User: What surface of this DsrE family protein from Gammaproteobacteria does the minibinder cover?
Target sequence: MGETLHYHRILLVRARPGSDASLRGQRRVEAWRNEKARMLVFFHGEGVEHADGEPSTAWRRLAGWHGVSLAVCSGSWIRRHDQPPPEPFVLSSLVEFWNVAIDAREVACFGVADDG
Starting binder: NNPDYISSAEILRRFLKKAITEALEEGKTSVKEIAEALKEFLKEIKKEFEEEGEDDEEEENAIEFFEVFVEFAEIMKENDEDAFGVLVDKILNR

Here is the predicted structure of the unmutated complex.
Amino acid sequence: MGETLHYHRILLVRARPGSDASLRGQRRVEAWRNEKARMLVFFHGEGVEHADGEPSTAWRRLAGWHGVSLAVCSGSWIRRHDQPPPEPFVLSSLVEFWNVAIDAREVACFGVADDG
Amino acid sequence: NNPDYISSAEILRRFLKKAITEALEEGKTSVKEIAEALKEFLKEIKKEFEEEGEDDEEEENAIEFFEVFVEFAEIMKENDEDAFGVLVDKILNR
Repeated sequence: MGETLHYHRILLVRARPGSDASLRGQRRVEAWRNEKARMLVFFHGEGVEHADGEPSTAWRRLAGWHGVSLAVCSGSWIRRHDQPPPEPFVLSSLVEFWNVAIDAREVACFGVADDG
Repeated sequence: NNPDYISSAEILRRFLKKAITEALEEGKTSVKEIAEALKEFLKEIKKEFEEEGEDDEEEENAIEFFEVFVEFAEIMKENDEDAFGVLVDKILNR
């Protein structure tokens, strides 16, 4: 029997790995850590590349903390990859995402630096 | 302490509720019609944000979240209309 997960904080990462925006996202997770609250990091669009290869190392370390969950948009991932993402990244639908996101207390988006 | 502060989450909920409420008041009830209304609303809030100088980080975050919601609605107009309707009800009620 599983508990329904509730997230007080949701971080939407749309920026590619290595961008200034994605680095700010990692710093935001570090700043938002709170042993009493759950955080969801949702990777969308080009942000799904954070789950592929070397970029995932820093995120996997952060997911080792209690209350940090990593989800990858299934549509965005499937358009780019033939294999499932590695653990601890979990595919999540936009329906699942929005059902938890509309109740979040805080949200932040690290969407879009054109890394020029 | 800033009494004028509004979080990105609250701005997003206000955008979603306003856009959906306006669409329903115009008689738009199908997912297709609501998705189109959301796209128009997105254009409006982006234009206003640009005209205001693009200086509110919380609003910028909310607009980016809203854009992902528009993409979601576009997907749902050919898929699970019931699941979308349940989510719309949640948005309108809180």

Reply: A largely hydrophobic patch, formed by the target's helix from Leu94 to Ile102 and by strands carrying Ile10, Leu12 and Val107 to Cys109, with Arg14 and His44 at its rim. The binder's third helix lies across it, supported by the first and fourth. All structures and outcomes here are computed, not measured.

User: The first candidate is p.Ser8Ala+p.Leu12Gly. These first-helix residues touch the target's Val107 and Trp98, respectively. Any binding penalty?

Reply: Yes, a large predicted penalty against the parent sequence, the best design so far. Ala8 grazes Val107, Gly12 makes no lasting contact, and the binder's Phe65 loses part of its pocket. Glycine probably leaves a gap and loosens the helix.

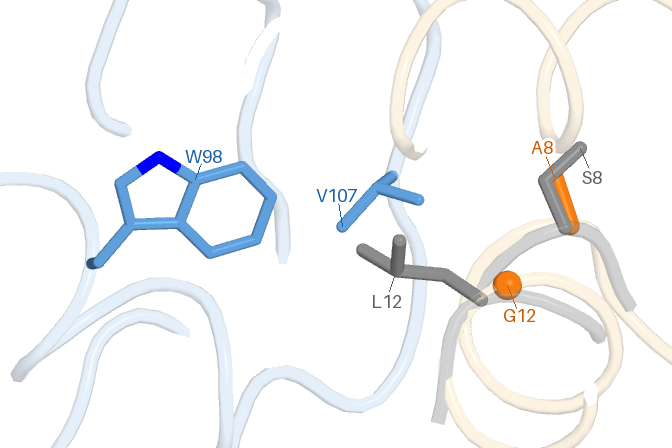
Changes p.Ser8Ala+p.Leu12Gly near Trp98 and Val107, with old side chains gray, new ones orange and target residues blue. Each close-up shows one of several predicted models, with close polar atoms joined by dashes; some don't hold up in repeat predictions, and the text doesn't count them.

User: The binder's Asn61 touches the target's Ala108 and hydrogen-bonds to Cys109's backbone; Lys90 bonds to Asn99 and touches Ile102. Tighter or looser after p.Asn61Ser+p.Lys90Gln?

Reply: Neither, really, as modelled, so the parent sequence stays. Ser61 keeps both interactions, while Gln90 lets go of the target, suggesting that the lysine's contacts are dispensable.

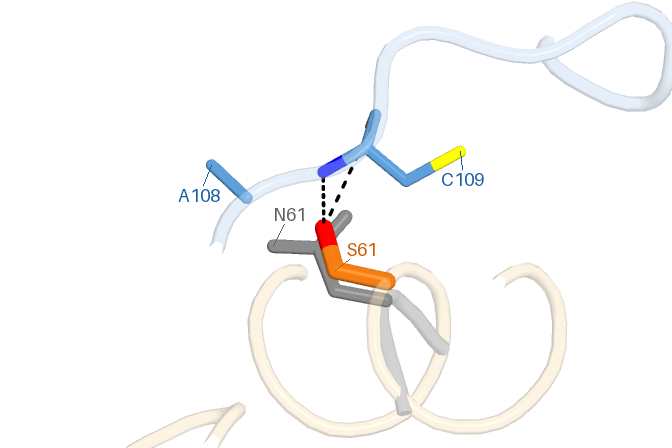
Change p.Asn61Ser beside the target's Ala108 and Cys109.

User: Glu71 pairs with the target's Arg14 and hydrogen-bonds to His44, while Met76 rests on Val95. Is p.Glu71Gln+p.Met76Ile a weaker or stronger partner?

Reply: Much weaker, the predictions suggest. No reliable binding arrangement emerges, so the contacts cannot explain it. Losing a charge or replacing flexible methionine with a branched side chain could each matter.

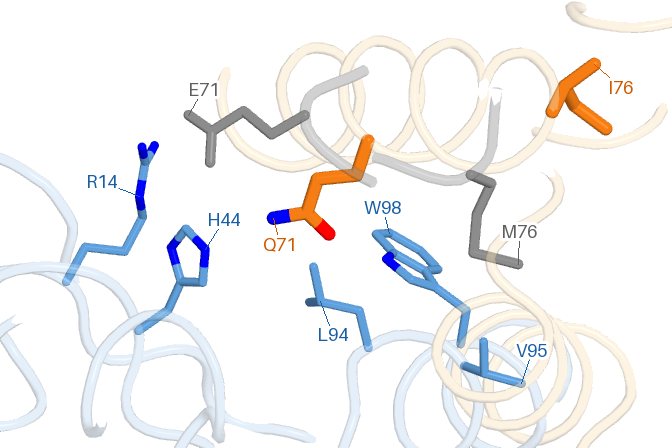
Changes p.Glu71Gln+p.Met76Ile laid onto the parent's pose, near the target's Arg14, His44 and Val95.

User: Ala9 sits against the target's Glu106 and Val107, and fourth-helix Leu87 against Trp98 and Ile102. Does p.Ala9Leu+p.Leu87Phe carry a binding cost?

Reply: Yes, a predicted cost. Leu9 keeps only Val107, and Phe87 meets Trp98 and Asn99. The binder's Ser8 and Ile91 lose their contacts, so the added bulk may displace neighbors.

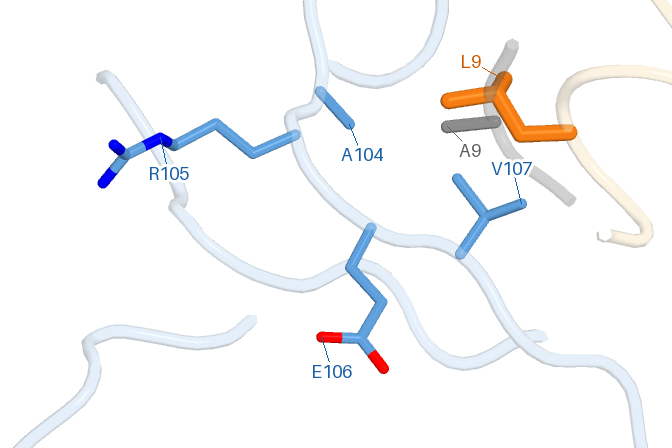
Change p.Ala9Leu beside the target's Ala104 to Val107.

User: Next is p.Ala9Ser+p.Arg13Lys. Ala9 borders the target's Glu106 and Val107, and Arg13 hydrogen-bonds to the backbone at Ile102 and Ala104. Tighter or looser?

Reply: Looser, by prediction. Ser9 keeps Val107 and bonds to Ala104's backbone, but Lys13 only brushes arginine's former partners. The new bond may not repay placing a polar group there, though the two changes cannot be separated.

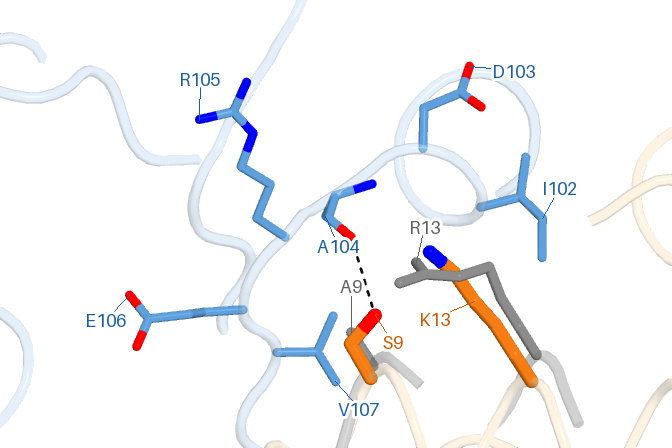
Changes p.Ala9Ser+p.Arg13Lys along the target's Ile102 to Val107.

User: Phe72 covers the target's Leu94, Val95 and Trp98, and Ile91 touches Ile102. Does p.Phe72Ile+p.Ile91Ser make a weaker or stronger partner?

Reply: Weaker, it appears from the model. Ile72 misses Val95, Ser91 trades its hydrophobic contact for a hydrogen bond to Trp98, and the binder's Phe65 loses Trp98. The smaller side chains probably cover this helix less well.

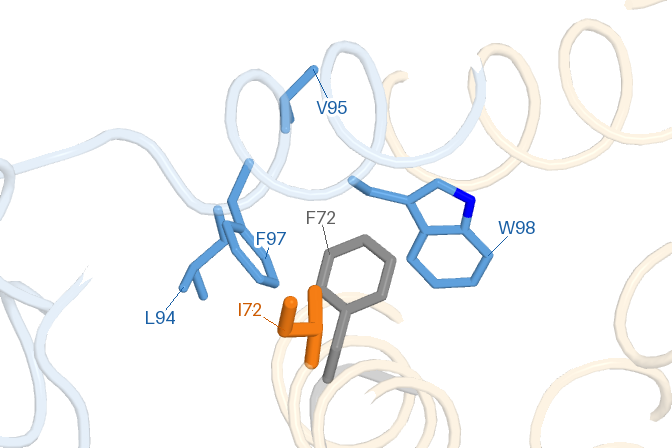
Change p.Phe72Ile against the target's Leu94, Val95 and Trp98.

User: Any penalty from p.Ala9Leu+p.Glu64Arg? Ala9 touches the target's Glu106 and Val107, while Glu64 forms a salt bridge with Arg14 and contacts Cys109.

Reply: Yes, a heavy computed penalty. Leu9 reaches Ala104, Arg105 and Val107. Arg64 keeps Cys109 but loses the bridge and approaches the target's Arg24, so repulsion plausibly contributes.

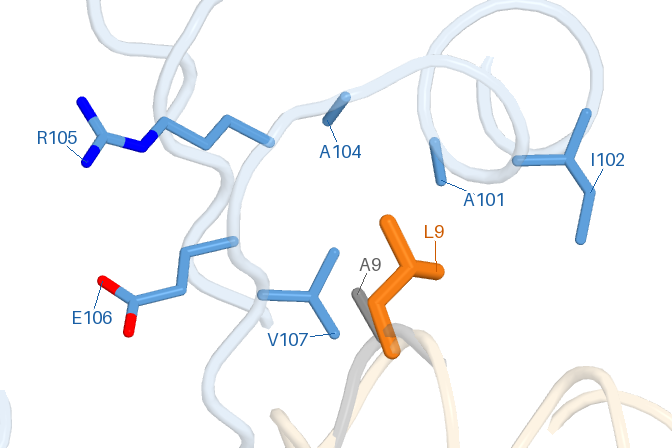
Change p.Ala9Leu near the target's Ala104, Arg105 and Val107.

User: What about p.Ala9Val+p.Lys90Trp, where Ala9 meets the target's Glu106 and Val107, and Lys90 meets Asn99 and Ile102? Tighter or looser?

Reply: Far looser is the prediction, with no dependable placement of the binder. Crowding at either position is conceivable, but there are no trustworthy contacts to confirm it.

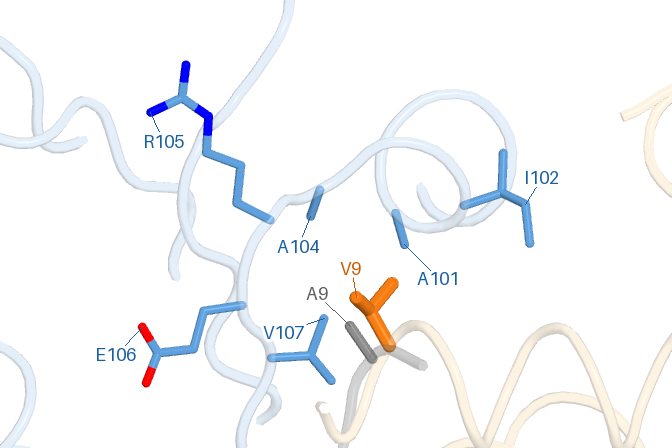
Change p.Ala9Val near the target's Ala104, Glu106 and Val107.

User: Glu67 also bridges to the target's Arg14, and Phe69 leans on Trp98. Is p.Glu67Arg+p.Phe69Ile weaker or stronger?

Reply: Much weaker, as computed. Ile69 still touches Trp98, but Arg67 puts a positive charge beside Arg14. The binder shifts, and its Ser8, Leu12 and Asn61 lose contacts. Repulsion is a likely contributor, perhaps alongside the missing ring.

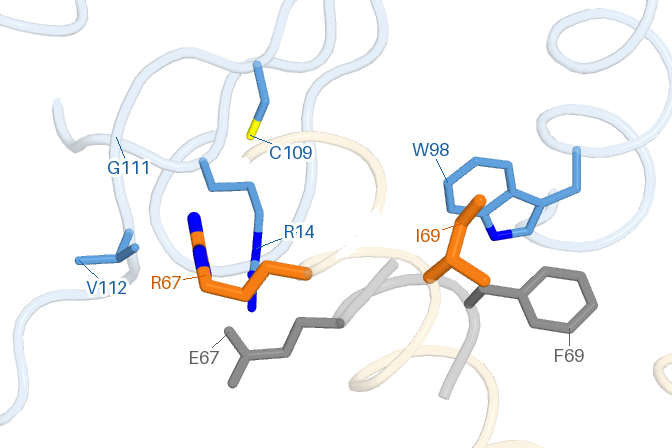
Changes p.Glu67Arg+p.Phe69Ile near the target's Arg14 and Trp98.

User: Phe72 spans the target's Leu94, Val95 and Trp98, with Ile91 on Ile102. Is there a price for p.Phe72Val+p.Ile91Glu?

Reply: Yes, a steep predicted one. Val72 misses Val95, and Glu91 sets a charge against hydrophobic Ile102. The binder's Leu12 and Phe65 lose Trp98, and new contacts from its Leu16 and Phe69 apparently fail to compensate.

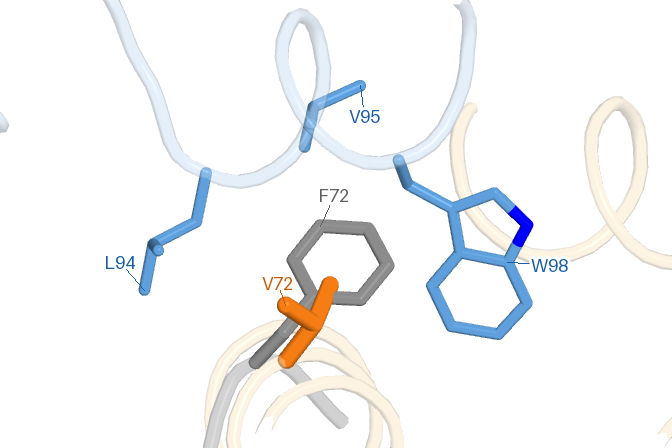
Change p.Phe72Val beside the target's Leu94, Val95 and Trp98.

User: Tighter or looser after p.Ala9Leu+p.Leu12Tyr? The binder's Ala9 adjoins the target's Glu106 and Val107, and its Leu12 adjoins Trp98.

Reply: Far looser, in the model. Leu9 touches Arg105 and Val107, and Tyr12 keeps Trp98, but the binder's Ser8 and Asn61 lose their hold on the target's strand. Larger side chains here may prop the binder away.

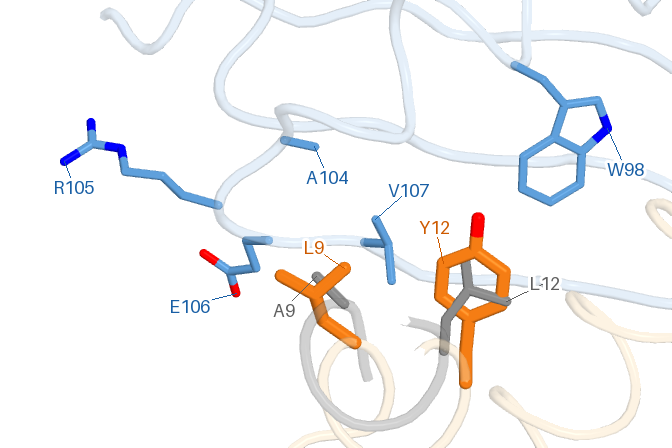
Changes p.Ala9Leu+p.Leu12Tyr near the target's Trp98, Arg105 and Val107.

User: Arg13 bonds to the target's backbone at Ile102 and Ala104, and Phe69 contacts Trp98. Is p.Arg13Val+p.Phe69Trp a weaker or stronger partner?

Reply: Apparently neither, by prediction, so it is not kept. Val13 just skims Ile102, Trp69 retains Trp98, and Glu64 and Glu67 lose their bridges to Arg14. New contacts from the binder's Leu87 to Asn99 and its Arg94 to Ile102 may offset these losses.

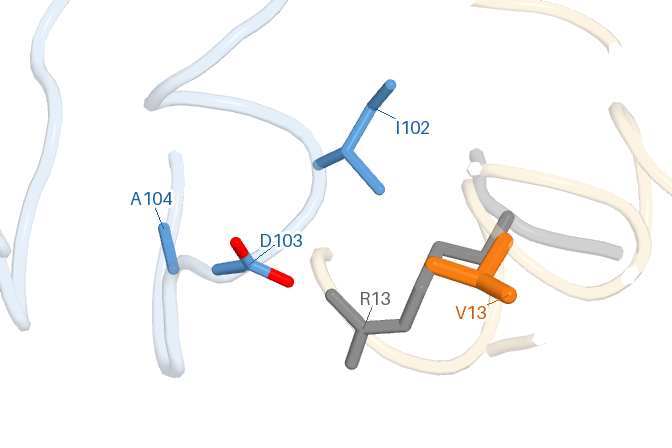
Change p.Arg13Val beside the target's Ile102, Asp103 and Ala104.

User: Phe65 fills a pocket of the target's Ile10, Leu12, Phe97, Trp98 and Val107 to Cys109, while Arg13 holds the backbone at Ile102 and Ala104. Any penalty from p.Arg13Asn+p.Phe65His?

Reply: Yes, a large predicted penalty, and no convincing bound position. Since Arg13 was replaceable in the previous candidate, polar histidine in a greasy pocket is the likelier cause.

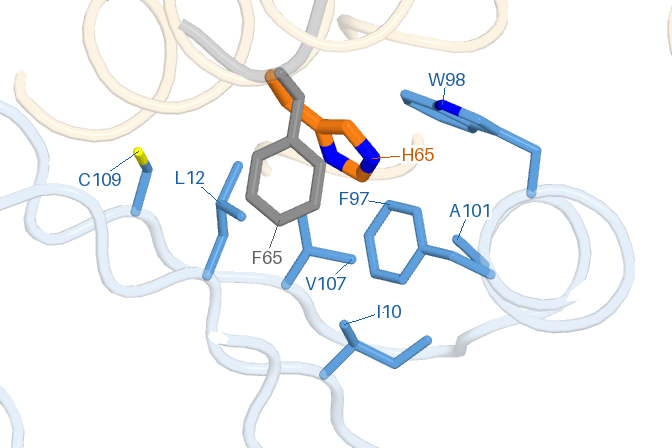
Change p.Phe65His laid onto the parent's pose, among the target's Ile10, Leu12, Phe97 and Trp98.

User: And p.Phe65Thr+p.Phe72Val, replacing the ring in that pocket and the one over the target's Leu94, Val95 and Trp98? Tighter or looser?

Reply: Much looser, as modelled. Thr65 makes only glancing contact with Val107 and Cys109, and Val72 again misses Val95. Both seem too short to fill the space the rings occupy.

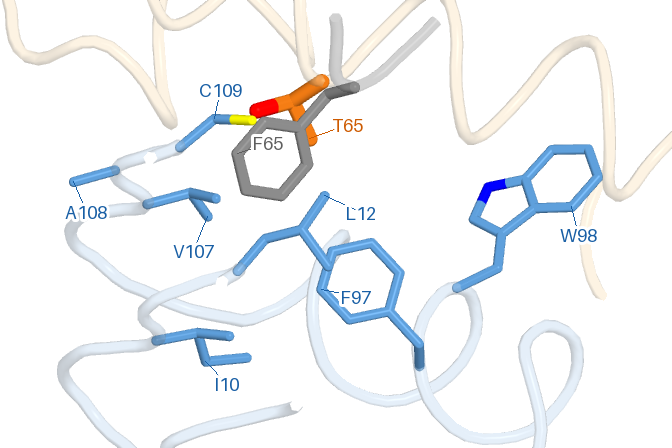
Change p.Phe65Thr in the pocket around the target's Phe97, Trp98, Val107 and Cys109.

User: Ser8 touches the target's Val107; Asn61 touches Ala108 and bonds to Cys109's backbone. Is p.Ser8Ala+p.Asn61Thr weaker or stronger?

Reply: Stronger, it appears from the predictions, and it becomes the parent sequence. Ala8 only grazes Val107, while Thr61 gives up the hydrogen bond and lies against Val107 and Ala108. Threonine's methyl group may suit this nonpolar spot, and alanine favors helices, though neither change is isolated. Ala8's presence here also points to Gly12 as the first candidate's problem.

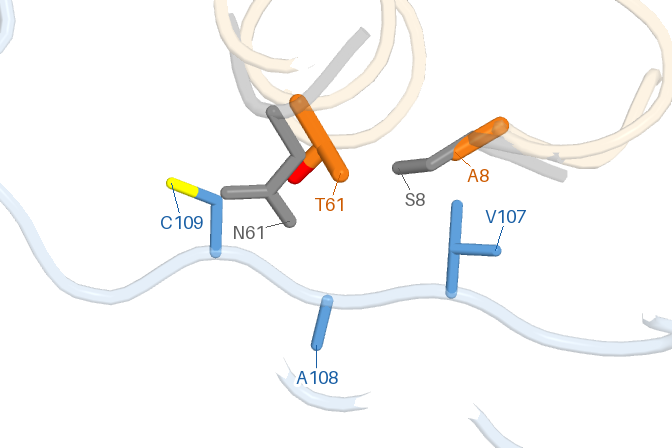
Changes p.Ser8Ala+p.Asn61Thr beside the target's Val107, Ala108 and Cys109.

User: In this parent sequence, third-helix Glu78 has no persistent target contact, and Leu87 touches the target's Trp98 and Asn99. Any penalty from p.Glu78Asp+p.Leu87Ile?

Reply: None; it's a predicted bonus, and both changes carry forward. Asp78 stays clear of the target, and Ile87 keeps the same partners. The binder's Lys90 swaps a salt bridge with Asp103 for a hydrogen bond to Asn99. These contacts don't clearly explain the gain.

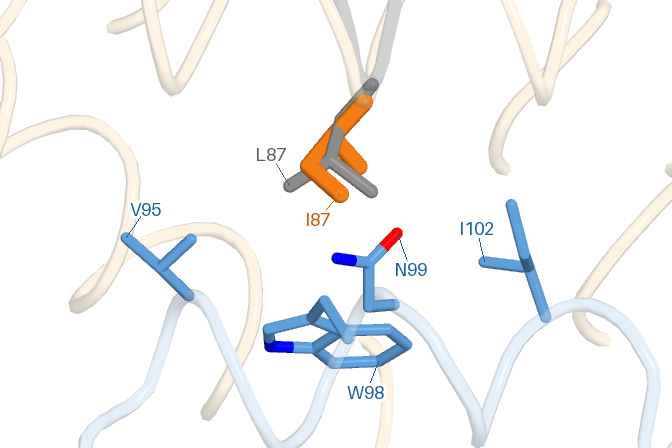
Change p.Leu87Ile near the target's Trp98, Asn99 and Ile102.

User: Glu64 pairs with the target's Arg14 and touches Cys109, next to Phe65 in its pocket. Tighter or looser after p.Glu64Lys+p.Phe65His?

Reply: Far looser than the parent sequence, by prediction, with no credible docked arrangement. A positive charge near Arg14 and a polar ring in the pocket could both be responsible.

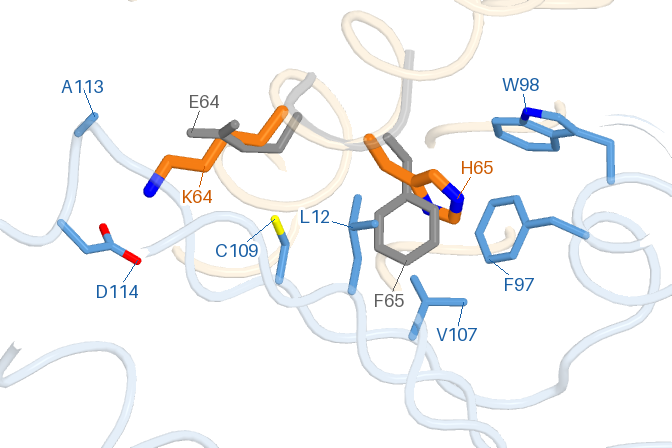
Changes p.Glu64Lys+p.Phe65His laid onto the parent's pose, near the target's Phe97, Trp98 and Cys109.

User: Which design comes out best overall?

Reply: The one carrying p.Ser8Ala+p.Asn61Thr+p.Glu78Asp+p.Leu87Ile. It is predicted to bind far better than the start, with a confidently modelled interface.
Final binder: NNPDYISAAEILRRFLKKAITEALEEGKTSVKEIAEALKEFLKEIKKEFEEEGEDDEEEETAIEFFEVFVEFAEIMKDNDEDAFGVIVDKILNR

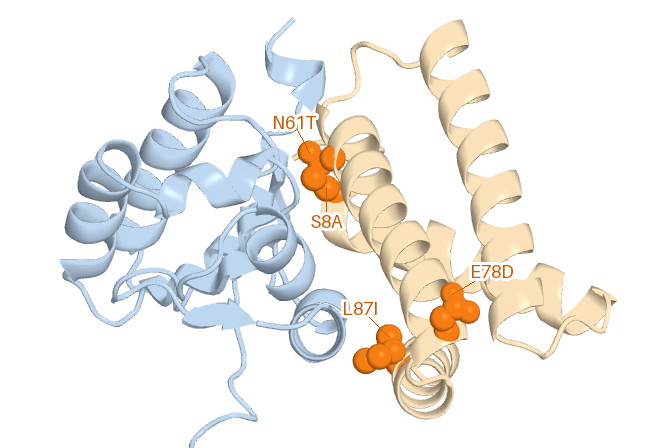
The final complex, with the target pale blue, the binder pale orange and side chains differing from the start as orange spheres.

User: So what does this target want from a binder?

Reply: The predictions favor a hydrophobic center, with Phe65 in the target's pocket and Phe72 across its Leu94, Val95 and Trp98. The binder's Leu12, Val68, aromatic residue 69 and Ile87 surround Trp98, while Met76 covers Val95 and Ile91 covers Ile102. Along the target's strand, they favor compact residues: alanine at binder positions 8 and 9, and threonine at 61.

At the rim, they favor glutamates at binder positions 64, 67 and 71, facing the target's Arg14 and His44, although individual salt bridges can be lost. The binder's Arg13 and Lys90 appear more negotiable.

Every candidate pairs two changes, so single-position lessons remain inferences. Still, the predictions argue against positive charges at 64 or 67, smaller or polar replacements for Phe65 and Phe72, polar residues at 91, glycine at 12, and extra bulk at 9.